Client: Which surface of the target does the binder cover?

Consultant: The target is the adaptor protein ClpS core domain-containing protein from Triparma. The binder, a 67-residue minibinder, lays two helices across a polar loop, the end of a helix with the stretch that follows it, and the tip of another helix. All structures and binding effects here come from computation, with nothing measured.

Client: This is the target sequence: MPLYALQSTGGAVLERPAVADKIAPSVKKESSKTKAKGWQLRIYNDSLNTREHVARCLVQVTGKSESEAYQLMMSAHKHGIAVVGIWMFEQAEAYKEALIQTGLVADITPME

This is the starting binder: SKANETDEERKARVASELKMFRKKLAQHEEALQAHEDGEKDYSPRDVKNIKFTIAKYKELIAKVEAE

Here is the predicted structure of the unmutated complex.
Amino acid sequence: MPLYALQSTGGAVLERPAVADKIAPSVKKESSKTKAKGWQLRIYNDSLNTREHVARCLVQVTGKSESEAYQLMMSAHKHGIAVVGIWMFEQAEAYKEALIQTGLVADITPME
Amino acid sequence: SKANETDEERKARVASELKMFRKKLAQHEEALQAHEDGEKDYSPRDVKNIKFTIAKYKELIAKVEAE
């Protein structure tokens, strides 16, 4: 199945009413395990992938901006690994599978 | 979604995934061999990453073959 078939679902917010200000701010951020069920999606450096391919895959699969995708690609290049983002399990798993299909090395791990 | 996948769709997906994973595995194994043969001069960090990638593709192939 081609990659674009997975992307036809979009990965964006699912038709939620516009309460974006409630989402953005000042939610208690510290303290403890407020988001214990999030899953961290990671990519690993792979010397055989071109920089353009990695960045394009991040834009196409996860919806990162071109600027964010470039920064993530460079982070993986410099540090061996980059955290792409944190999502609920089903979304994180879908992104991981899609990135693997494009030829990137990726995994997910739970946030505690 | 994989949950509604027929047996025919699953077999086709598995075949497609194996083809891609095996191609990637072969590419990385060839790169590592070229380094060991002295035909390519990869840095120690690149060699480590190629080996890691080989291991990951072997894991992926094993998972898909078990489906």

What happens with E17Y, in the binder's first helix?

Consultant: It gives a predicted loss. Glu17 only grazes the target's Gln101, and with tyrosine the binder cannot be placed reliably. So faint an original contact does little to explain the result.

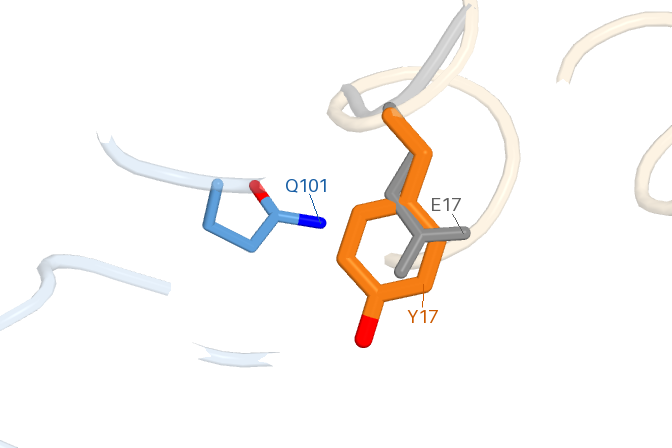
E17Y near the target's Gln101, overlaid on the earlier pose, with the old side chain gray, the new one orange and target residues blue, as in all the close-ups. Throughout, dashed lines are the polar contacts of just the one model drawn; the text follows the consensus of the predictions, so the two can differ.

Client: And A31K, further along that helix?

Consultant: Again a loss is predicted. Ala31 rests against the target's Leu48, while the lysine mutant has no dependable pose. A long, charged side chain may fit poorly where a methyl group meets a leucine.

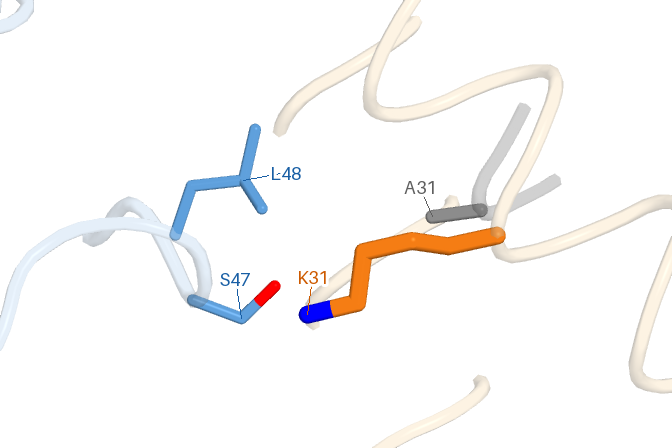
A31K beside the target's Ser47 and Leu48.

Client: What about K2R, in the binder's opening loop?

Consultant: Predicted binding is about the same. Both side chains form a salt bridge with the target's Glu97, so either positive group seems to serve. The starting design remains the current lead.

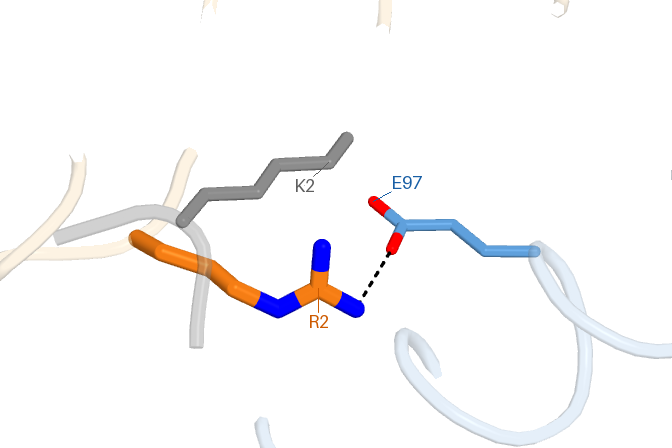
K2R with the target's Glu97.

Client: How does T53N fare, in the second helix?

Consultant: It brings a large predicted gain and becomes the current lead. Thr53 merely brushes the target's Asn45, Asp46 and Val105, whereas Asn53 hydrogen bonds to the backbone of Asn45. Its amide probably reaches a partner that threonine's short hydroxyl cannot.

Elsewhere, the binder's Asn49 gains hydrogen bonds to the target backbone at Asn45 and Ser47, and its Ser16 gains one to the target's Gln101, though its His28 no longer nestles against the target's Asp46.

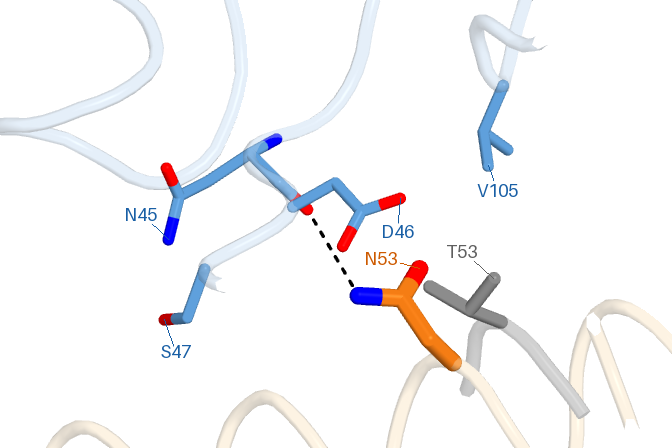
T53N among the target's Asn45, Asp46, Ser47 and Val105.

Client: What does S16A do in the first helix?

Consultant: The prediction hardly moves. Alanine gives up the hydrogen bond to the target's Gln101 and makes no lasting contact, and the binder's Lys24 loses a bond to the target's Asn49. The serine's bond appears dispensable.

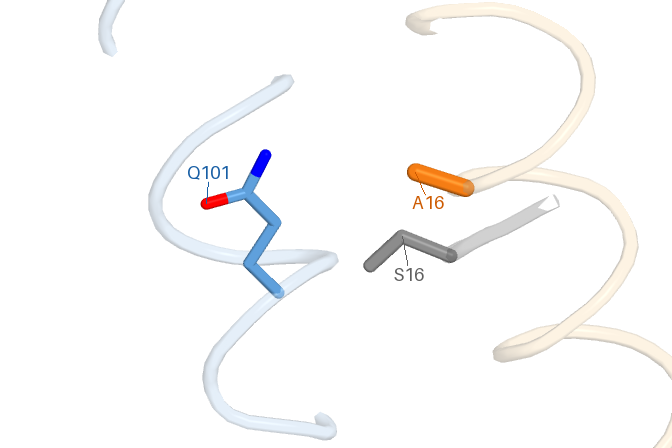
S16A near the target's Gln101.

Client: And H28V, in the same helix?

Consultant: The predicted loss is large. His28 hydrogen bonds to the target's Asp46 and leans on Leu48; with valine, the binding arrangement is uncertain. A short hydrocarbon offers the aspartate no partner, which is the likely cost.

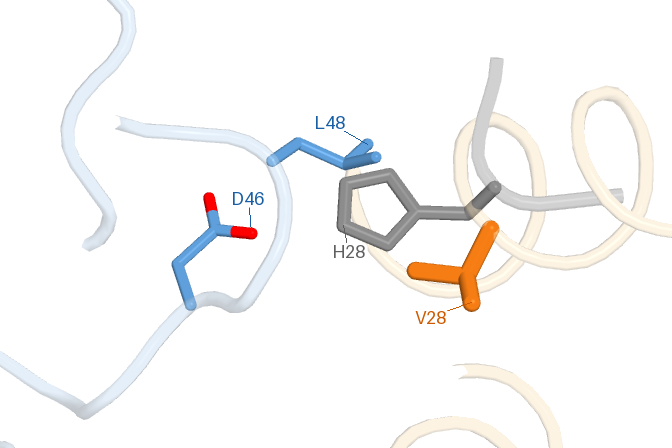
H28V with the target's Asp46 and Leu48.

Client: Back at position 16, what about S16Y?

Consultant: That mutant suffers a large predicted loss. Serine's bond to the target's Gln101 gives way to a complex with no trustworthy pose. Since alanine is tolerated, the ring's bulk is a likelier cause than the missing bond.

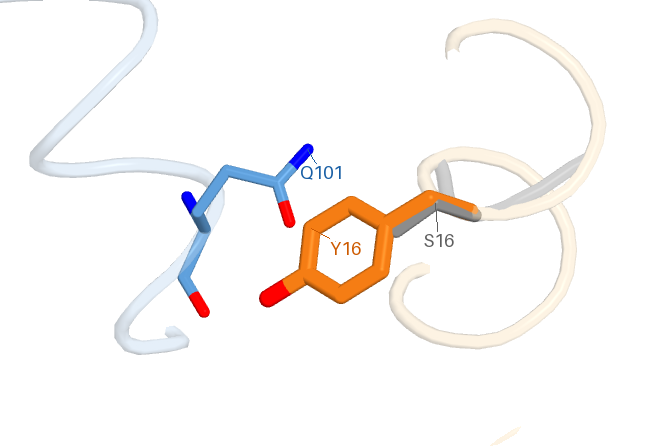
S16Y near the target's Gln101, overlaid on the earlier pose.

Client: How about E17F next door?

Consultant: There is no real predicted change, so it is not kept. Where glutamate skims the target's Gln101, phenylalanine lies against Glu97, Ile100 and Gln101, so more contact need not help. Tyrosine was tested on a different lead, so its loss cannot be pinned on the hydroxyl alone.

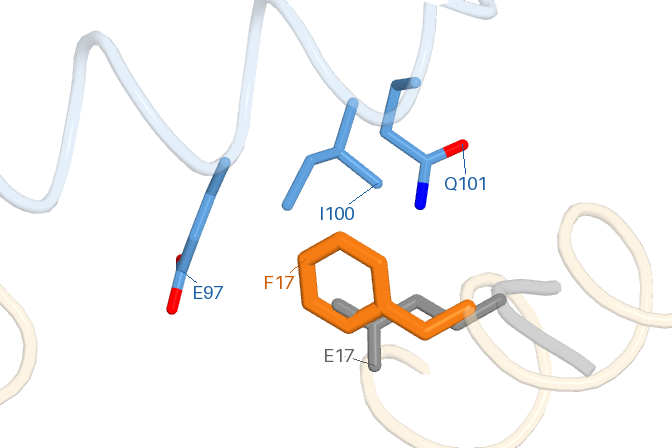
E17F with the target's Glu97, Ile100 and Gln101.

Client: And A31F?

Consultant: A large loss is predicted. Alanine's contact with the target's Leu48 is replaced by an unresolved binding arrangement. With both lysine and hydrophobic phenylalanine faring poorly, I infer that space is tight here.

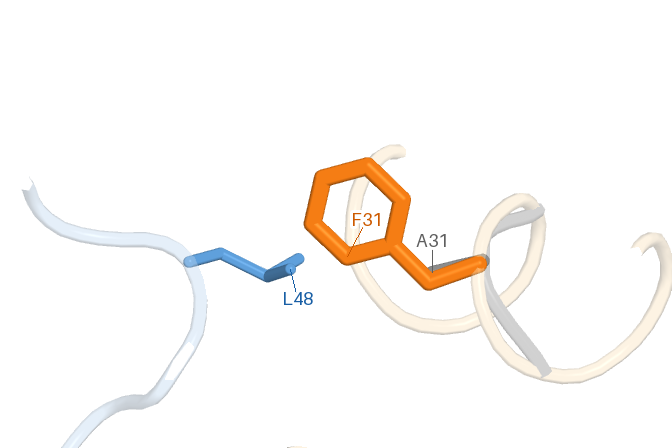
A31F beside the target's Leu48, overlaid on the earlier pose.

Client: What comes of R45E, in the binder's second helix?

Consultant: It comes out as a predicted loss. Arg45 hydrogen bonds to the target backbone at His77 and Lys78, while glutamate holds no stable contact, plausibly because it cannot donate to backbone carbonyls. The binder shifts: its Glu17 pairs with the target's Lys96 and its Met20 meets Ile100, but its Lys24, Asp46 and Asn49 each lose a contact with the target's polar loop.

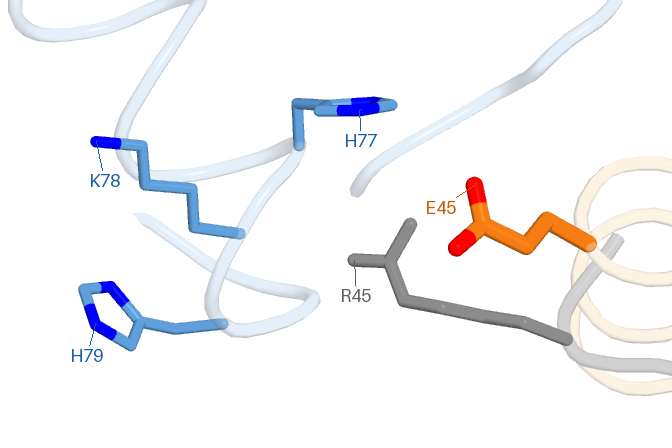
R45E near the target's His77, Lys78 and His79.

Client: And R45T at the same spot?

Consultant: Here the predicted loss is large, and no convincing pose emerges. Threonine can donate a hydrogen bond, but is probably too short to reach the target backbone that arginine holds.

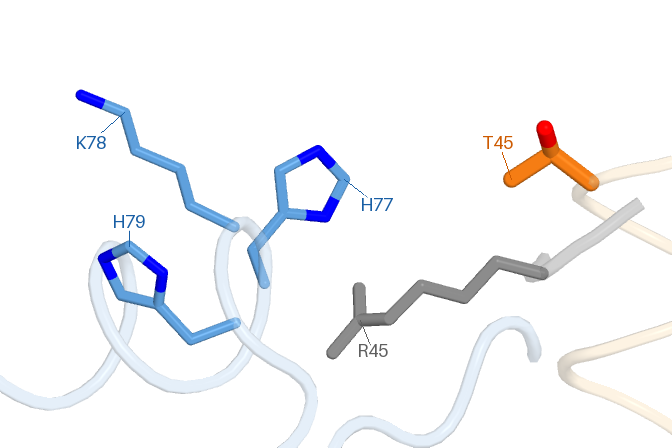
R45T near the target's His77, Lys78 and His79.

Client: What about K56F, further down the second helix?

Consultant: This is a predicted gain, and the current lead now carries T53N/K56F. Lys56 lies against the target's Tyr44 and Val105; Phe56 meets Ile100 and Val105, two hydrophobic side chains that should suit a ring better than a charge.

The pose moves too. The binder's Glu17 replaces Ser16 in bonding to the target's Gln101, and its Ala31 loses touch with the target's Leu48, so the effect may not be purely local.

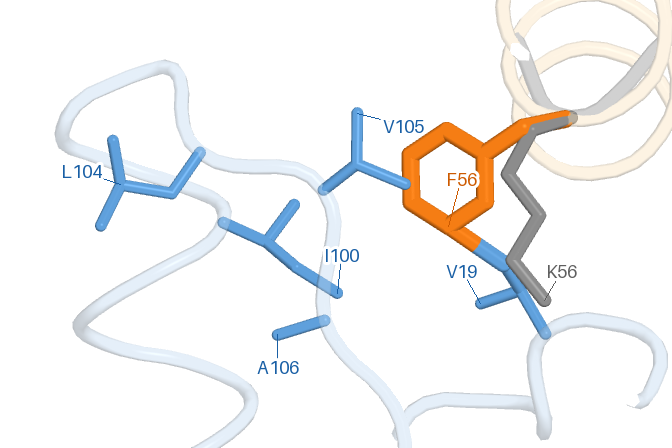
K56F with the target's Val19, Ile100, Leu104, Val105 and Ala106, the old binder overlaid on the new pose.

Client: How does K24E do, in the first helix?

Consultant: It produces a large predicted loss. Lys24 hydrogen bonds to the target's Asn49 and the backbone of Gly103, and also rests on that glycine. The glutamate mutant cannot be docked with confidence. It loses the donor and may be repelled by the target's nearby Asp46.

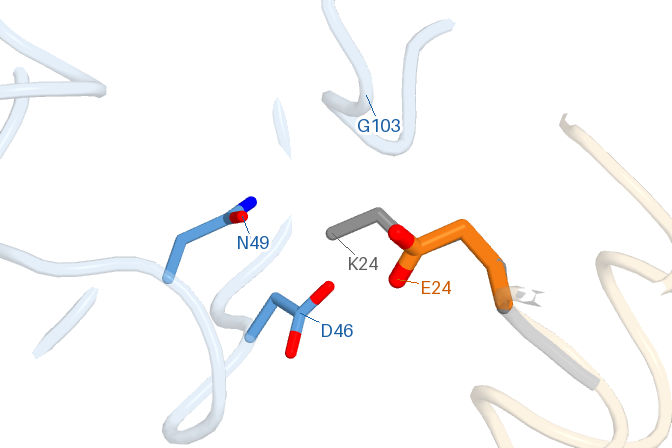
K24E near the target's Asp46, Asn49 and Gly103, overlaid on the earlier pose.

Client: And H28R?

Consultant: A gain is predicted, making T53N/K56F/H28R the current lead. Histidine's hydrogen bond to the target's Asp46 becomes a salt bridge, and the Leu48 contact stays. Arginine seems to satisfy both neighbors, with a charged tip and a hydrocarbon stem.

As the pose adjusts, the binder's Ala31 returns to the target's Leu48, and its Arg45 and Asp46 bond to the target's His77 backbone and Ser47, respectively. The binder's Asn49 loses its bond to the target's Asn45 backbone.

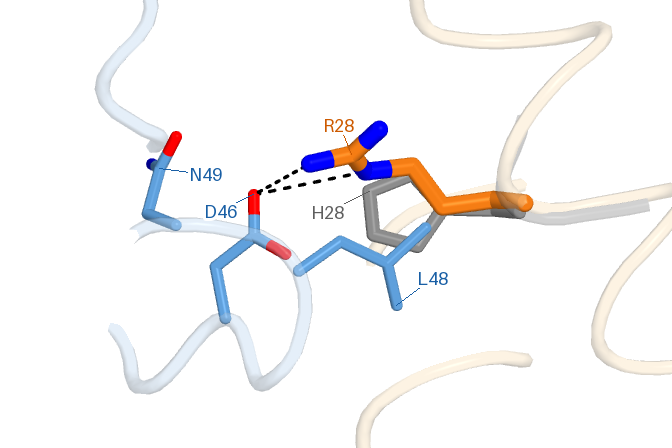
H28R with the target's Asp46, Leu48 and Asn49.

Client: What does K24Q give?

Consultant: A predicted loss. Glutamine drops lysine's bond to the target's Asn49 and scarcely reaches Gly103, although the binder's Asn49 gains bonds to the target's Asn45 and Ser47. Taken with glutamate, this suggests lysine's reach and positive charge both matter.

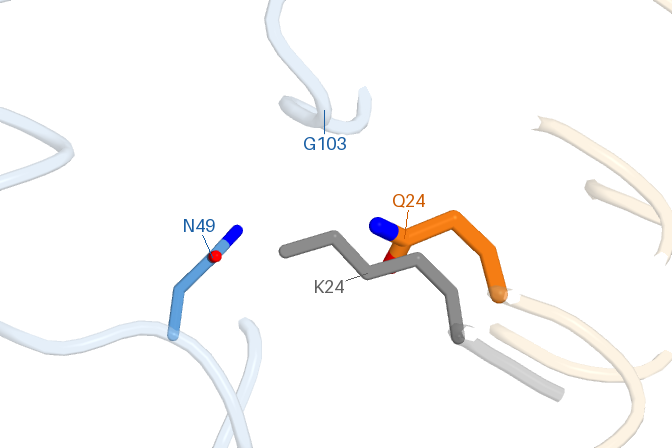
K24Q near the target's Asn49 and Gly103.

Client: And R45Y?

Consultant: Predicted binding holds level, and arginine stays. Tyrosine keeps the hydrogen bond to the target's His77 backbone and adds one at Gly80, while the binder's Lys24 eases off the target's Gly103. Set beside glutamate and threonine, this points to a need for a long donor, charged or not.

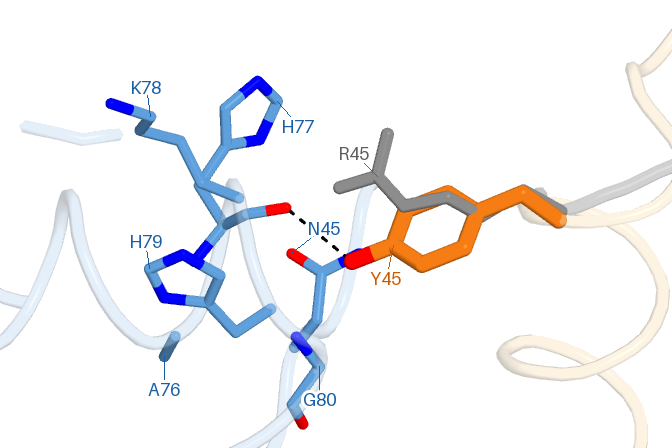
R45Y with the target's Asn45, Ala76, His77, Lys78, His79 and Gly80.

Client: What about M20L, in the first helix?

Consultant: The predicted effect is neutral. Leucine sits against the target's Gln101 as methionine does, so the two hydrophobic side chains look interchangeable. The binder's Asn49 adds bonds to the target's Asn45 and Ser47, to no evident benefit.

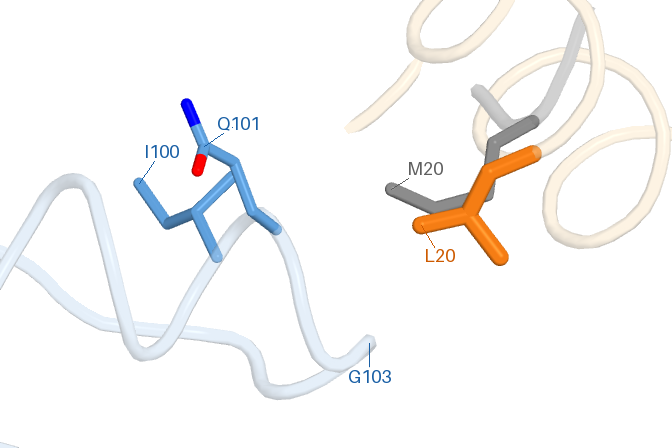
M20L near the target's Ile100, Gln101 and Gly103.

Client: And its neighbor, with F21Y?

Consultant: The mutant is predicted to bind about as well as the current lead, which stands. Both rings cover the target's Ile100, and tyrosine adds a hydrogen bond to Gln101. That bond may do little more than replace bonds to water.

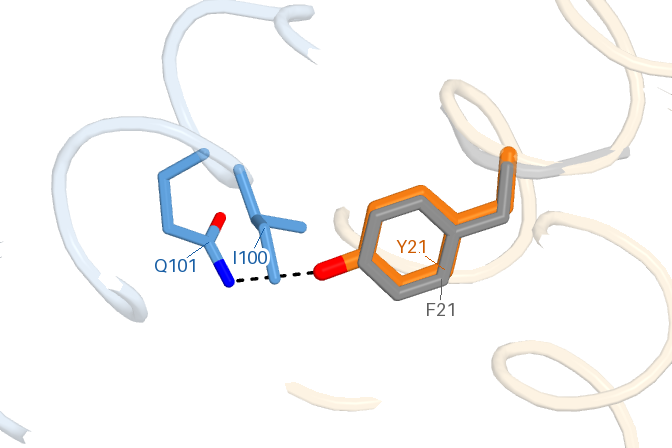
F21Y with the target's Ile100 and Gln101.

Client: What happens with R28L?

Consultant: The result is a large predicted loss. Arginine engages the target's Asp46 and Leu48, whereas leucine leaves the pose in doubt. Like valine, it has nothing for the aspartate, so hydrophobic contact alone seems insufficient.

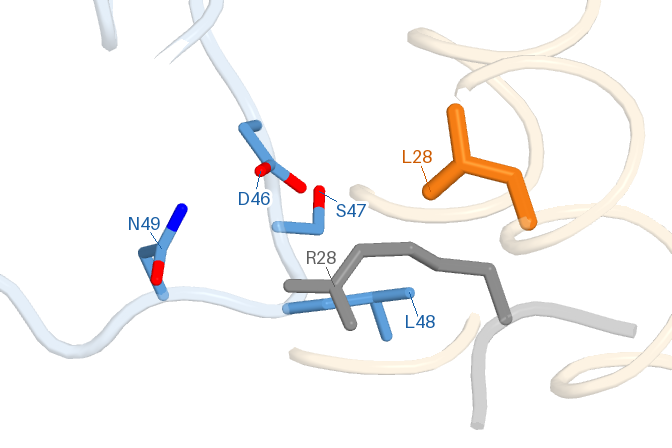
R28L near the target's Asp46, Ser47, Leu48 and Asn49.

Client: Which design is best overall?

Consultant: The one carrying H28R/T53N/K56F, with a large predicted gain over the start and a confidently modelled interface. Its sequence is: SKANETDEERKARVASELKMFRKKLAQREEALQAHEDGEKDYSPRDVKNIKFNIAFYKELIAKVEAE

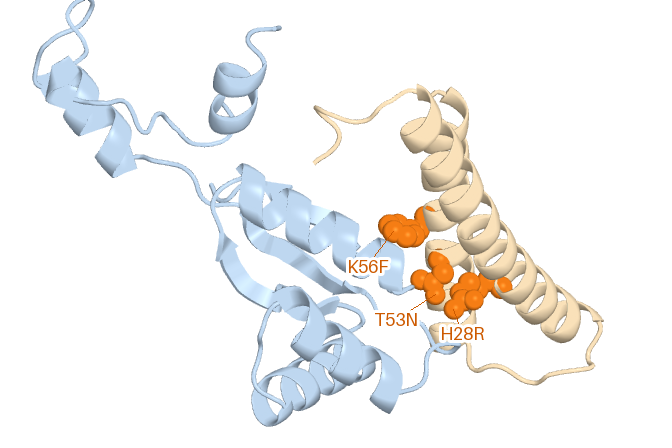
The whole final complex, with the target pale blue, the binder pale orange and the side chains that differ from the start as orange spheres.

Client: So what does this target want from a binder?

Consultant: The predictions favor hydrogen bond donors along its polar loop. The binder's Arg28 pairs with the target's Asp46, its Asn53 bonds to the target's Asn45 backbone, and its Lys24 reaches the target's Asn49. Binder position 45 does best with a long donor, arginine or tyrosine, for the target's His77 backbone.

On the hydrophobic side, they favor a ring at binder position 56 over the target's Ile100 and Val105. The binder's Phe21 also covers Ile100, while its Tyr57 and Phe52, neither of them varied, meet the target's Val105 and Tyr44. Binder position 31 should stay small beside the target's Leu48.

They disfavor bulk at binder positions 16 and 31, glutamate at 24 or 45, glutamine at 24, threonine at 45, and purely hydrophobic side chains at 28. Extra contacts around the target's Gln101 bring no predicted gain on their own.